# Nanobody variants against a FeoA-like domain

The target was a bacterial ferrous iron transporter FeoA-like domain-containing protein.

Target sequence: MDPELSQLGKAEASGDDAQNAVPLTQLPTGRQARIVRVVHDHDGHWRKLSALGIVPGAIVVLQQRFPTYAMRVGMSTVAVDKQLAQLIWVTPL

Starting nanobody, numbered sequentially rather than by an antibody scheme: EVQLVESGGGLVQAGGSLRLSCVASGITVSRAWMAWYRQPPGNERDWVASIVGGSTTYADSVKGRFTVSRDNAKNTLYLQMNSLEPEDTATYYCWDADNNIWGQGTLVTVSS

This is the structural model for those sequences.
């Protein structure tokens, strides 16, 4: 019995998921993605998005692209227009 | 102060090629999160391509035809556009995500 020889070091995910990021507008409906960046708009809408859980590290599923971009974040559904959707950068999972 | 200045736009026939330049000051292009956007007449700005940490990504509508590159010595980002179609007609903007700063834009008109 050799239990100690099977201990594998856990690999940390690279911090470079951002290199493959696309704006939310490019995500297919039903596709899961991780938010990697929310660009701060000059009117400050990013603060409301942050309060709703739209922050780096969060997992989202895009549910709808028309008439607005509706995404599920945790237990909530959040809808944004195209201009805001283009400020939310995600890496598809 | 961050400034981005696009150039290289113009009139080109369908099937032609054009290279756009974005000269940056106040940031180092080699380390920046930058993108090209375009705004067709009467429409909203659409994402075209990005460069982050040496990796490039492209909108499906331009894959295989457009290429982003940079010249770090000139602190310049490029967009090489090949096989141009009339639907590529737009004002093209360079964008710095870190500062949310846009250039003034350069007009590309593709005639059939």
């Amino acid at each position: 019995m050799d239990p100690e020889l099977s201990q594998l070091g856990k690999a940390e995910a690279s911090g470079d998921d951002a290199q493959n990021a696309v704006p939310l507008t490019q995500l297919p409906t039903g596709r899961q993605a991780r938010i990697v960046r929310v660009v701060h708009d000059h009117d400050g809408h990013w603060r409301k998005l942050s309060a709703l859980g739209i922050v780096p590290g969060a997992i989202v599923v895009l549910q709808q692209r028309f008439p607005t971009y509706a995404m599920r974040v945790g237990m909530s559904t959040v809808a944004v227009d195209k201009q805001l959707a283009q400020l939310i950068w995600v890496t598809p999972l | 102060e961050v400034q981005l200045v696009e150039s290289g736009g113009g009139l080109v026939q369908a099937g032609g090629s054009l290279r756009l330049s974005c000269v940056a000051s106040g940031i180092t292009v080699s380390r920046a999160w930058m993108a090209w956007y375009r705004q067709p007449p009467g429409n909203e700005r659409d994402w075209v391509a990005s460069i982050v940490g040496g990796s490039t990504t492209y909108a499906d509508s331009v894959k295989g035809r457009f290429t982003v590159s940079r010249d770090n010595a000139k602190n310049t980002l490029y967009l090489q556009m090949n096989s141009l179609e009339p639907e590529d007609t737009a004002t093209y903007y360079c964008w710095d995500a870190d500062n949310n700063i846009w250039g003034q834009g350069t007009l590309v008109t593709v005639s059939s």

All structures and outcomes here are a model's predictions, unverified by measurement.

## V52I, S55E, T57F and N100G

In the starting design, the first reference, binder Val52 and Ser55 lay against target Gln19, with Ser55 also hydrogen-bonding to it. Binder Thr57 touched target Asn20, and binder Asn100 touched target Val39. After these four swaps, the predicted interface was much less stable. The model found no reliable binding position, and no single swap could be blamed.

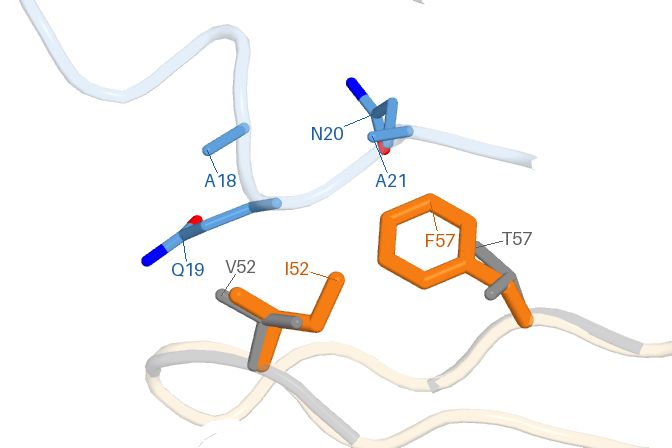
T57F and V52I overlaid on the reference pose near target Ala18 to Ala21, with old side chains gray, new ones orange and target residues blue. Only one of the repeated predictions is pictured each time, with dashes for its possible hydrogen bonds; the description keeps to bonds found in a majority of the models.

## D98G

Binder Asp98, in CDR3, formed a salt bridge with target Arg37. D98G raised a flag for a possible large loss of affinity. The variant had no dependable pose, probably because glycine offered no charge to pair with the arginine.

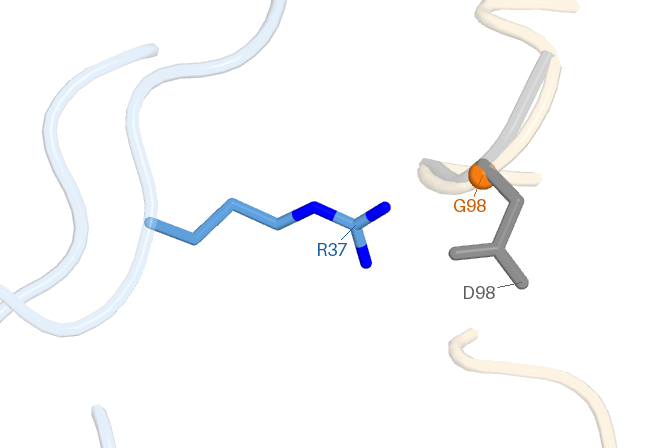
D98G overlaid on the reference pose beside target Arg37.

## D98W

This swap put a large aromatic ring in place of the acid paired with target Arg37. Where it was made, predicted affinity fell steeply. Tryptophan can stack against arginine, but no convincing complex emerged, suggesting that bulk could not replace the charge.

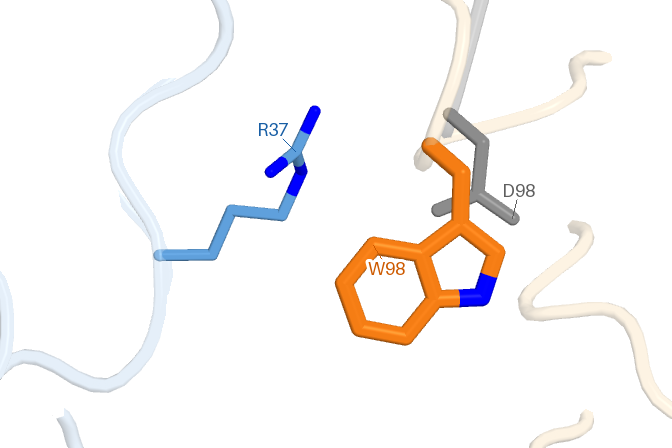
D98W beside target Arg37.

## S55D

Binder Ser55, in CDR2, hydrogen-bonded to the loop residue Gln19 of the target. Introducing aspartate brought a sharp decline in predicted binding. The nanobody's placement became uncertain. An acid may be unwelcome near the target's Asp16 and Asp17, though no modelled contact showed this.

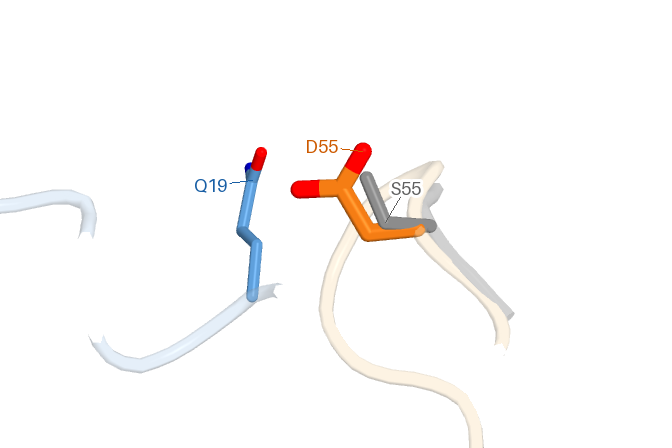
S55D overlaid on the reference pose beside target Gln19.

## V52F

Binder Val52 rested against target Gln19. Following V52F, the modelled complex showed severely impaired binding. The ring reached target Ala18 as well as Gln19, but binder Ser55 lost its hydrogen bond to Gln19. The extra bulk may have disturbed the fit between the two loops.

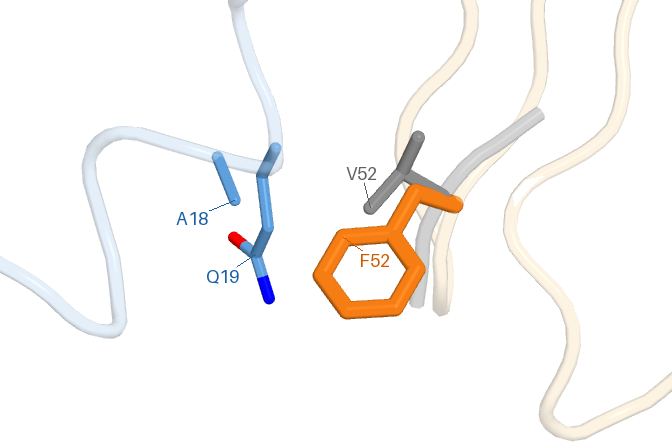
V52F beside target Ala18 and Gln19.

## S55Y

Tyrosine replaced the small binder serine bonded to target Gln19. The resulting interface was predicted to be far less stable. Tyr55 still touched Gln19 but made no hydrogen bond, while binder Trp33 lost target Ala18 and binder Val52 lost Gln19. The rigid ring plausibly pushed the target loop away from these neighbors.

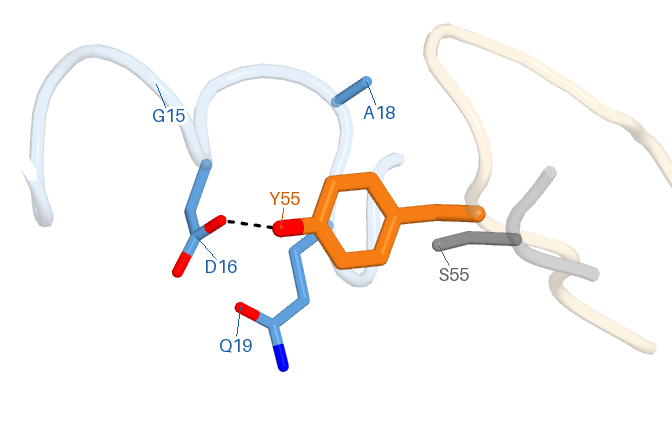
S55Y near target Gly15, Asp16, Ala18 and Gln19.

## S50A, G53K, S55R and N100D

Binder Ser50 lay against target Trp89, Gly53 grazed target Gln19, Ser55 bonded to that glutamine, and Asn100 touched target Val39. This set was flagged for a possible affinity gain and became the reference.

Binder Ala50 kept the Trp89 contact, and Lys53 found no lasting partner. Arg55 lay against Gln19 without the hydrogen bond, and Val52 lost touch with it. Binder Asp100 met target Asp41 and His42, bonding to the histidine's backbone. Binder Thr57 added contact with target Val22 and a hydrogen bond to the backbone of target Ala21. The two new bonds may have helped, but no swap could be credited individually.

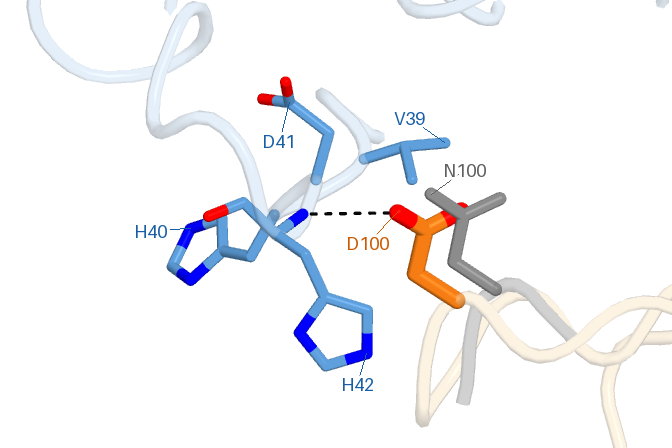
N100D near target Val39, His40, Asp41 and His42.

## A50L, K53S, R55K and D98V

Binder Ala50 touched target Trp89, Lys53 had no steady partner, Arg55 touched target Gln19, and Asp98 paired with target Arg37. With all four replaced, computed affinity dropped sharply. No reliable pose remained. Losing the salt bridge could have been enough, as the earlier single swaps suggested, and leucine may also have crowded Trp89.

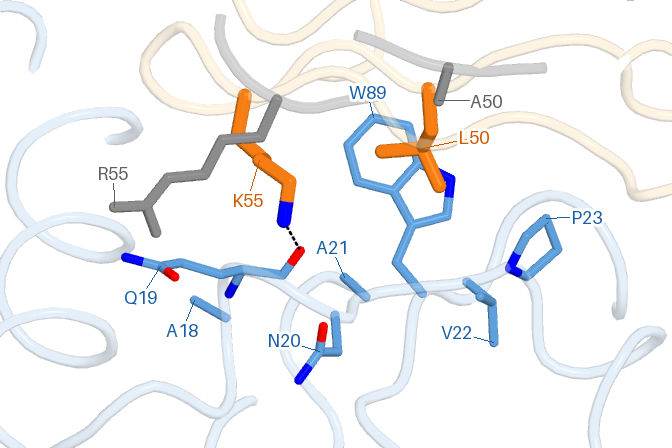
A50L and R55K near target Ala18 to Pro23 and Trp89.

## R31K, K53G, R55S and T57Y

Binder Arg31 and Lys53 had no consistent contacts, and Arg55 touched target Gln19. Binder Thr57 lay against target Asn20 and Val22 and bonded to the Ala21 backbone. Introducing these swaps gave a large decline in expected binding, with no trustworthy pose. Two of them merely restored starting residues, which made the bulky Tyr57 a suspect, though it was never tested alone.

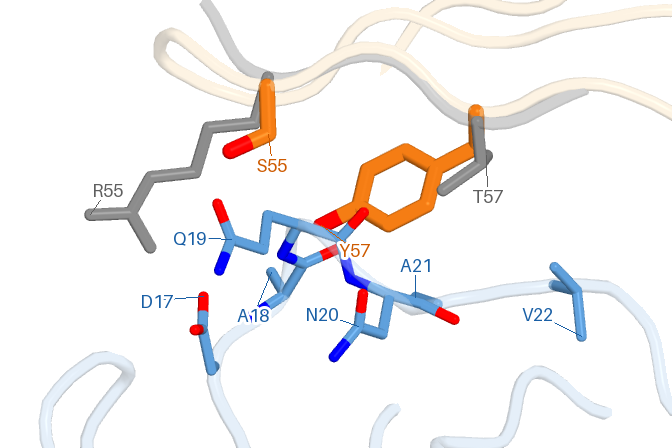
T57Y and R55S overlaid on the reference pose near target Asp17 to Val22.

## R31Y, W33L, R55H and D100R

Binder Arg31 had no steady partner, while Trp33, in CDR1, covered target Ala21, Arg37 and Trp89. Binder Arg55 touched target Gln19, and binder Asp100 engaged target Asp41 and His42. Following these swaps, predicted binding was heavily impaired.

The nanobody shifted. Its Tyr31 stayed unengaged, His55 kept Gln19, Leu33 no longer reached Ala21, and Arg100 bonded to target His40 instead. New contacts formed with target Gln19, Gln86 and Trp89, but others with Asn20, Val22 and Lys82 disappeared. The altered seating was apparently poorer, though its cause was not isolated.

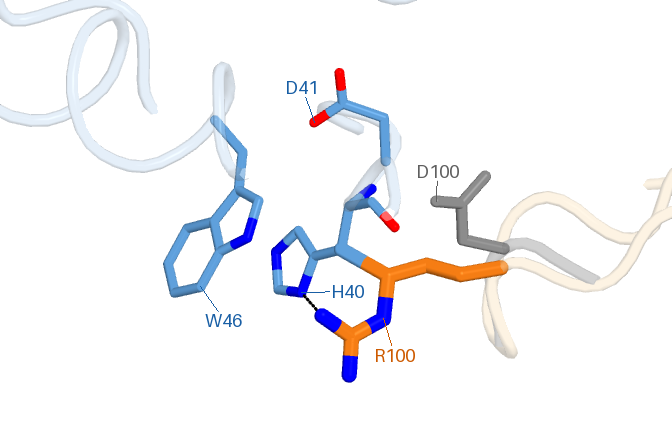
D100R near target His40, Asp41 and Trp46, with the old binder overlaid on the new pose.

## D100F

Binder Asp100 touched target Asp41 and His42 and bonded to the His42 backbone. After D100F, the modelled interface was more stable, and this variant became the reference. Phe100 kept both neighbors, added target Val39 and Leu87, and hydrogen-bonded to His42 through its own backbone. The ring probably helped by covering those two hydrophobic side chains, and the swap also removed a negative charge beside Asp41.

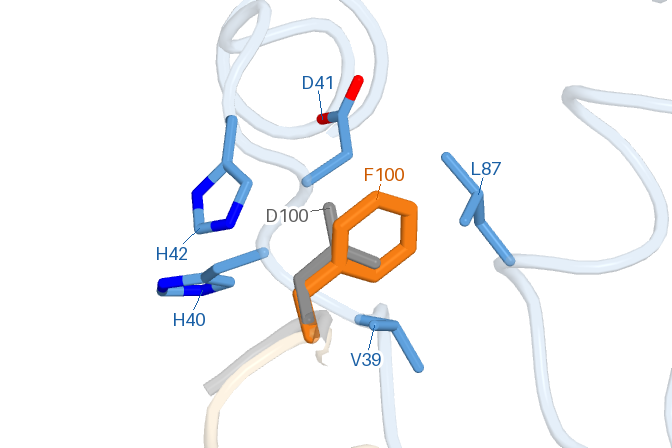
D100F among target Val39, His40, Asp41, His42 and Leu87.

## F100Y

This swap added a hydroxyl to the binder ring lying against target Val39, Asp41, His42 and Leu87. It was flagged for a possible major loss of affinity. Tyr100 touched only target His40. Binder Tyr37 gained a bond to the backbone of target Gln86, but binder Trp47 lost target Val22, and binder Thr57 lost its hold on target Asn20 and Ala21. The hydrophobic site likely could not accommodate the hydroxyl.

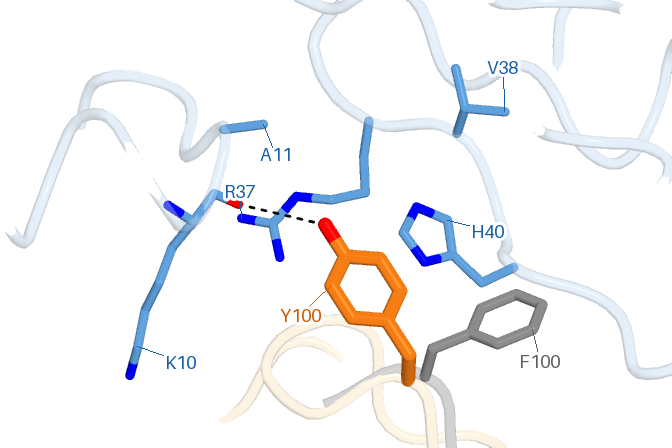
F100Y near target Arg37, Val38 and His40, with the old binder overlaid on the new pose.

## W33Y

In this reference, binder Trp33 spanned target Ala18, Ala21, Arg37 and Trp89. Where tyrosine took its place, predicted affinity fell a long way. The model could not settle on a complex. A single ring was perhaps too small to bridge the target's loop and strands.

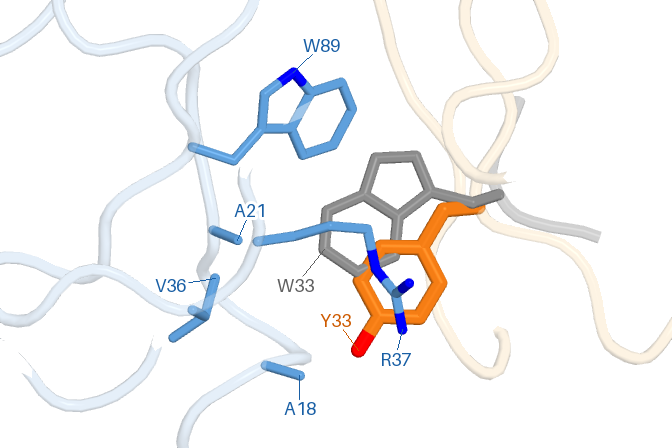
W33Y near target Ala18, Ala21, Val36, Arg37 and Trp89.

## W33F, A50T, R55S and F100G

Binder Trp33 and Ala50 both met target Trp89, with Trp33 also covering target Ala18, Ala21 and Arg37. Binder Arg55 touched target Gln19, and binder Phe100 lay between target Val39, Asp41, His42 and Leu87. Introducing the four swaps produced a steep decline in computed binding and left the pose unresolved. Shrinking one ring and deleting another probably cost much packing, though the effects could not be separated.

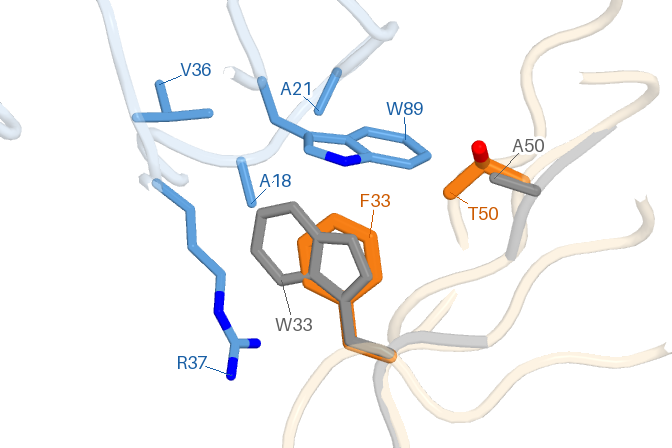
W33F and A50T overlaid on the reference pose near target Ala21, Arg37 and Trp89.

## K53R, R55K, D98I and F100Y

Binder Lys53 had no regular partner, Arg55 touched target Gln19, Asp98 paired with target Arg37, and Phe100 occupied the site by target Val39 and Leu87. Following these swaps, the complex showed much weaker predicted binding.

Binder Arg53 brushed target Gly15, Lys55 bonded to target Asn20, Ile98 only grazed Arg37, and Tyr100 lay against Arg37 and target His40. Binder Thr57 lost its bond to target Ala21. New contacts elsewhere, including a backbone bond from binder Ala97 to Arg37, apparently could not make up for the salt bridge and the phenylalanine's packing.

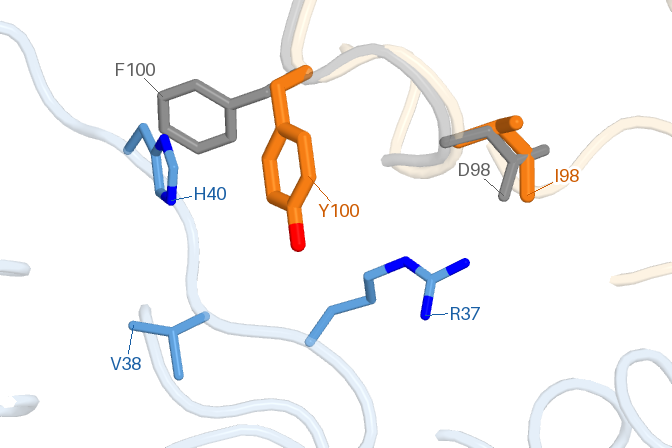
F100Y and D98I near target Arg37, Val38 and His40, with the old binder overlaid on the new pose.

## A35L, R55L, A59S and N99D

Binder Ala35, Ala59 and Asn99 made only glancing contact with target Trp89, Gln26 and His42, respectively, while Arg55 lay against target Gln19. With these swaps, the interface was predicted to be much less stable. No credible pose emerged, and the contacts did not explain which swap mattered.

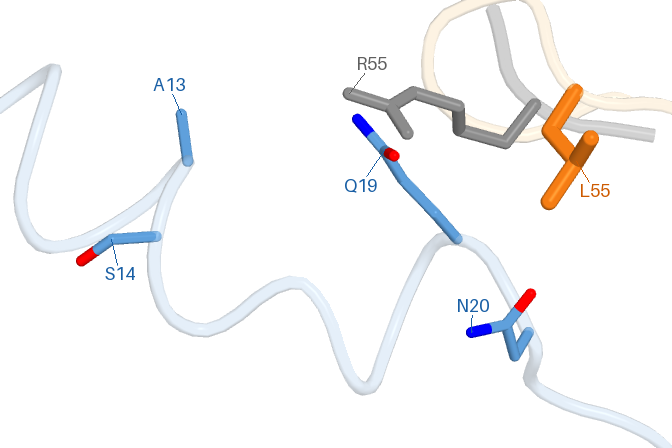
R55L near target Ala13, Ser14, Gln19 and Asn20.

## A50T

Binder Ala50 sat against target Trp89. A50T drew a flag for a possible large affinity loss. The model could no longer place the nanobody reliably. Since both serine and alanine had fitted here, threonine's branched shape was a likelier problem than its hydroxyl.

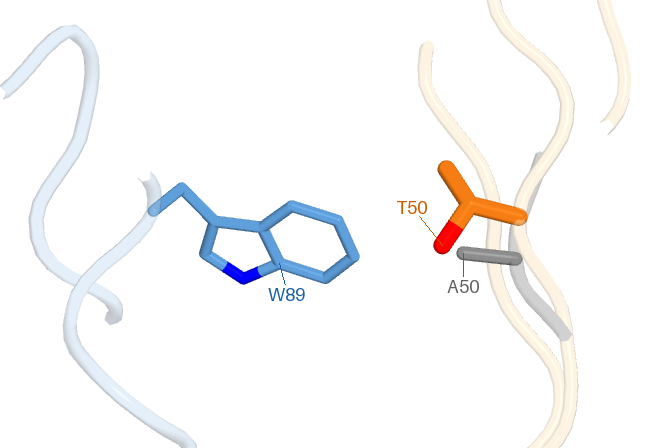
A50T beside target Trp89.

## W33E

Glutamate replaced the binder tryptophan covering target Ala18, Ala21, Arg37 and Trp89. With this swap, expected affinity plunged. No dependable complex formed in the model. Any attraction to Arg37 seemingly could not compensate for losing the broad aromatic surface.

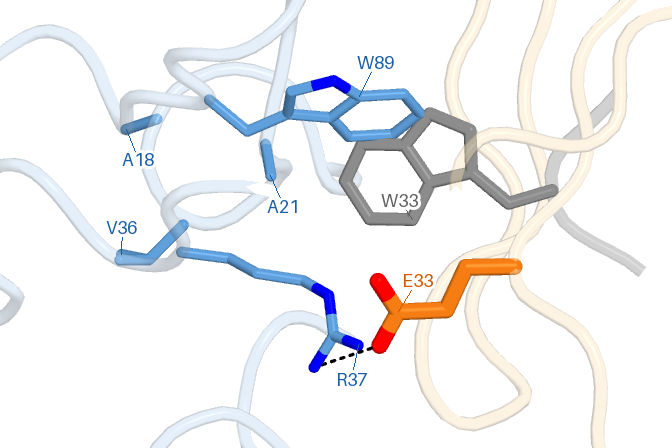
W33E near target Ala18, Ala21, Val36, Arg37 and Trp89.

## D98F

Binder Asp98 still held its salt bridge to target Arg37. Introducing phenylalanine led to a severe decline in predicted binding, with no reliable pose. As with glycine and tryptophan, the missing charge was the simplest explanation.

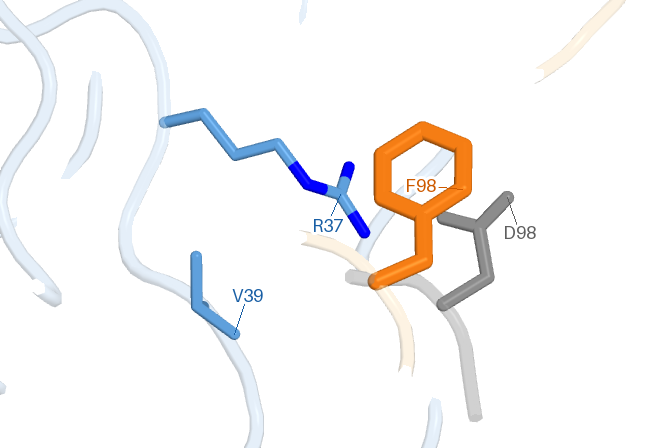
D98F near target Arg37 and Val39.

## What the predictions favored

The best design was the D100F variant, which differed from the start by S50A, G53K, S55R and N100F. It was predicted to bind better than the start, with a confidently modelled interface.

Final sequence: EVQLVESGGGLVQAGGSLRLSCVASGITVSRAWMAWYRQPPGNERDWVAAIVKGRTTYADSVKGRFTVSRDNAKNTLYLQMNSLEPEDTATYYCWDADNFIWGQGTLVTVSS

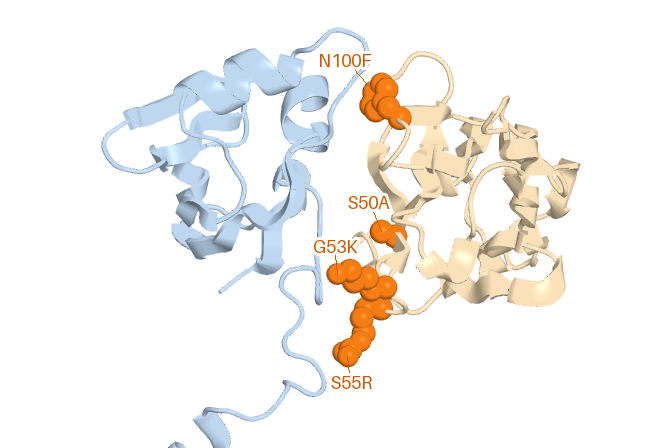
The final complex, with the target pale blue, the binder pale orange and side chains that differ from the start as orange spheres.

The predictions favored four features in the binder: aspartate at 98 to pair with target Arg37, tryptophan at 33 to span the target's loop and strands, a small unbranched residue at 50 against target Trp89, and phenylalanine at 100 over target Val39 and Leu87. Binder Thr57 suited the target's Asn20 to Val22 stretch, while the benefits of Lys53 and Arg55 were never isolated.

Other binder residues carried much of the interface but were never varied. Trp47 and Trp95 packed around target Trp89, Glu44 and Asp46 met target Lys82, and Tyr37, Arg45 and Trp47 engaged target Gln86.

The predictions argued against removing the acid at binder position 98, shrinking Trp33, branching at 50, placing phenylalanine at 52, using aspartate or tyrosine at 55, or adding a hydroxyl to Phe100.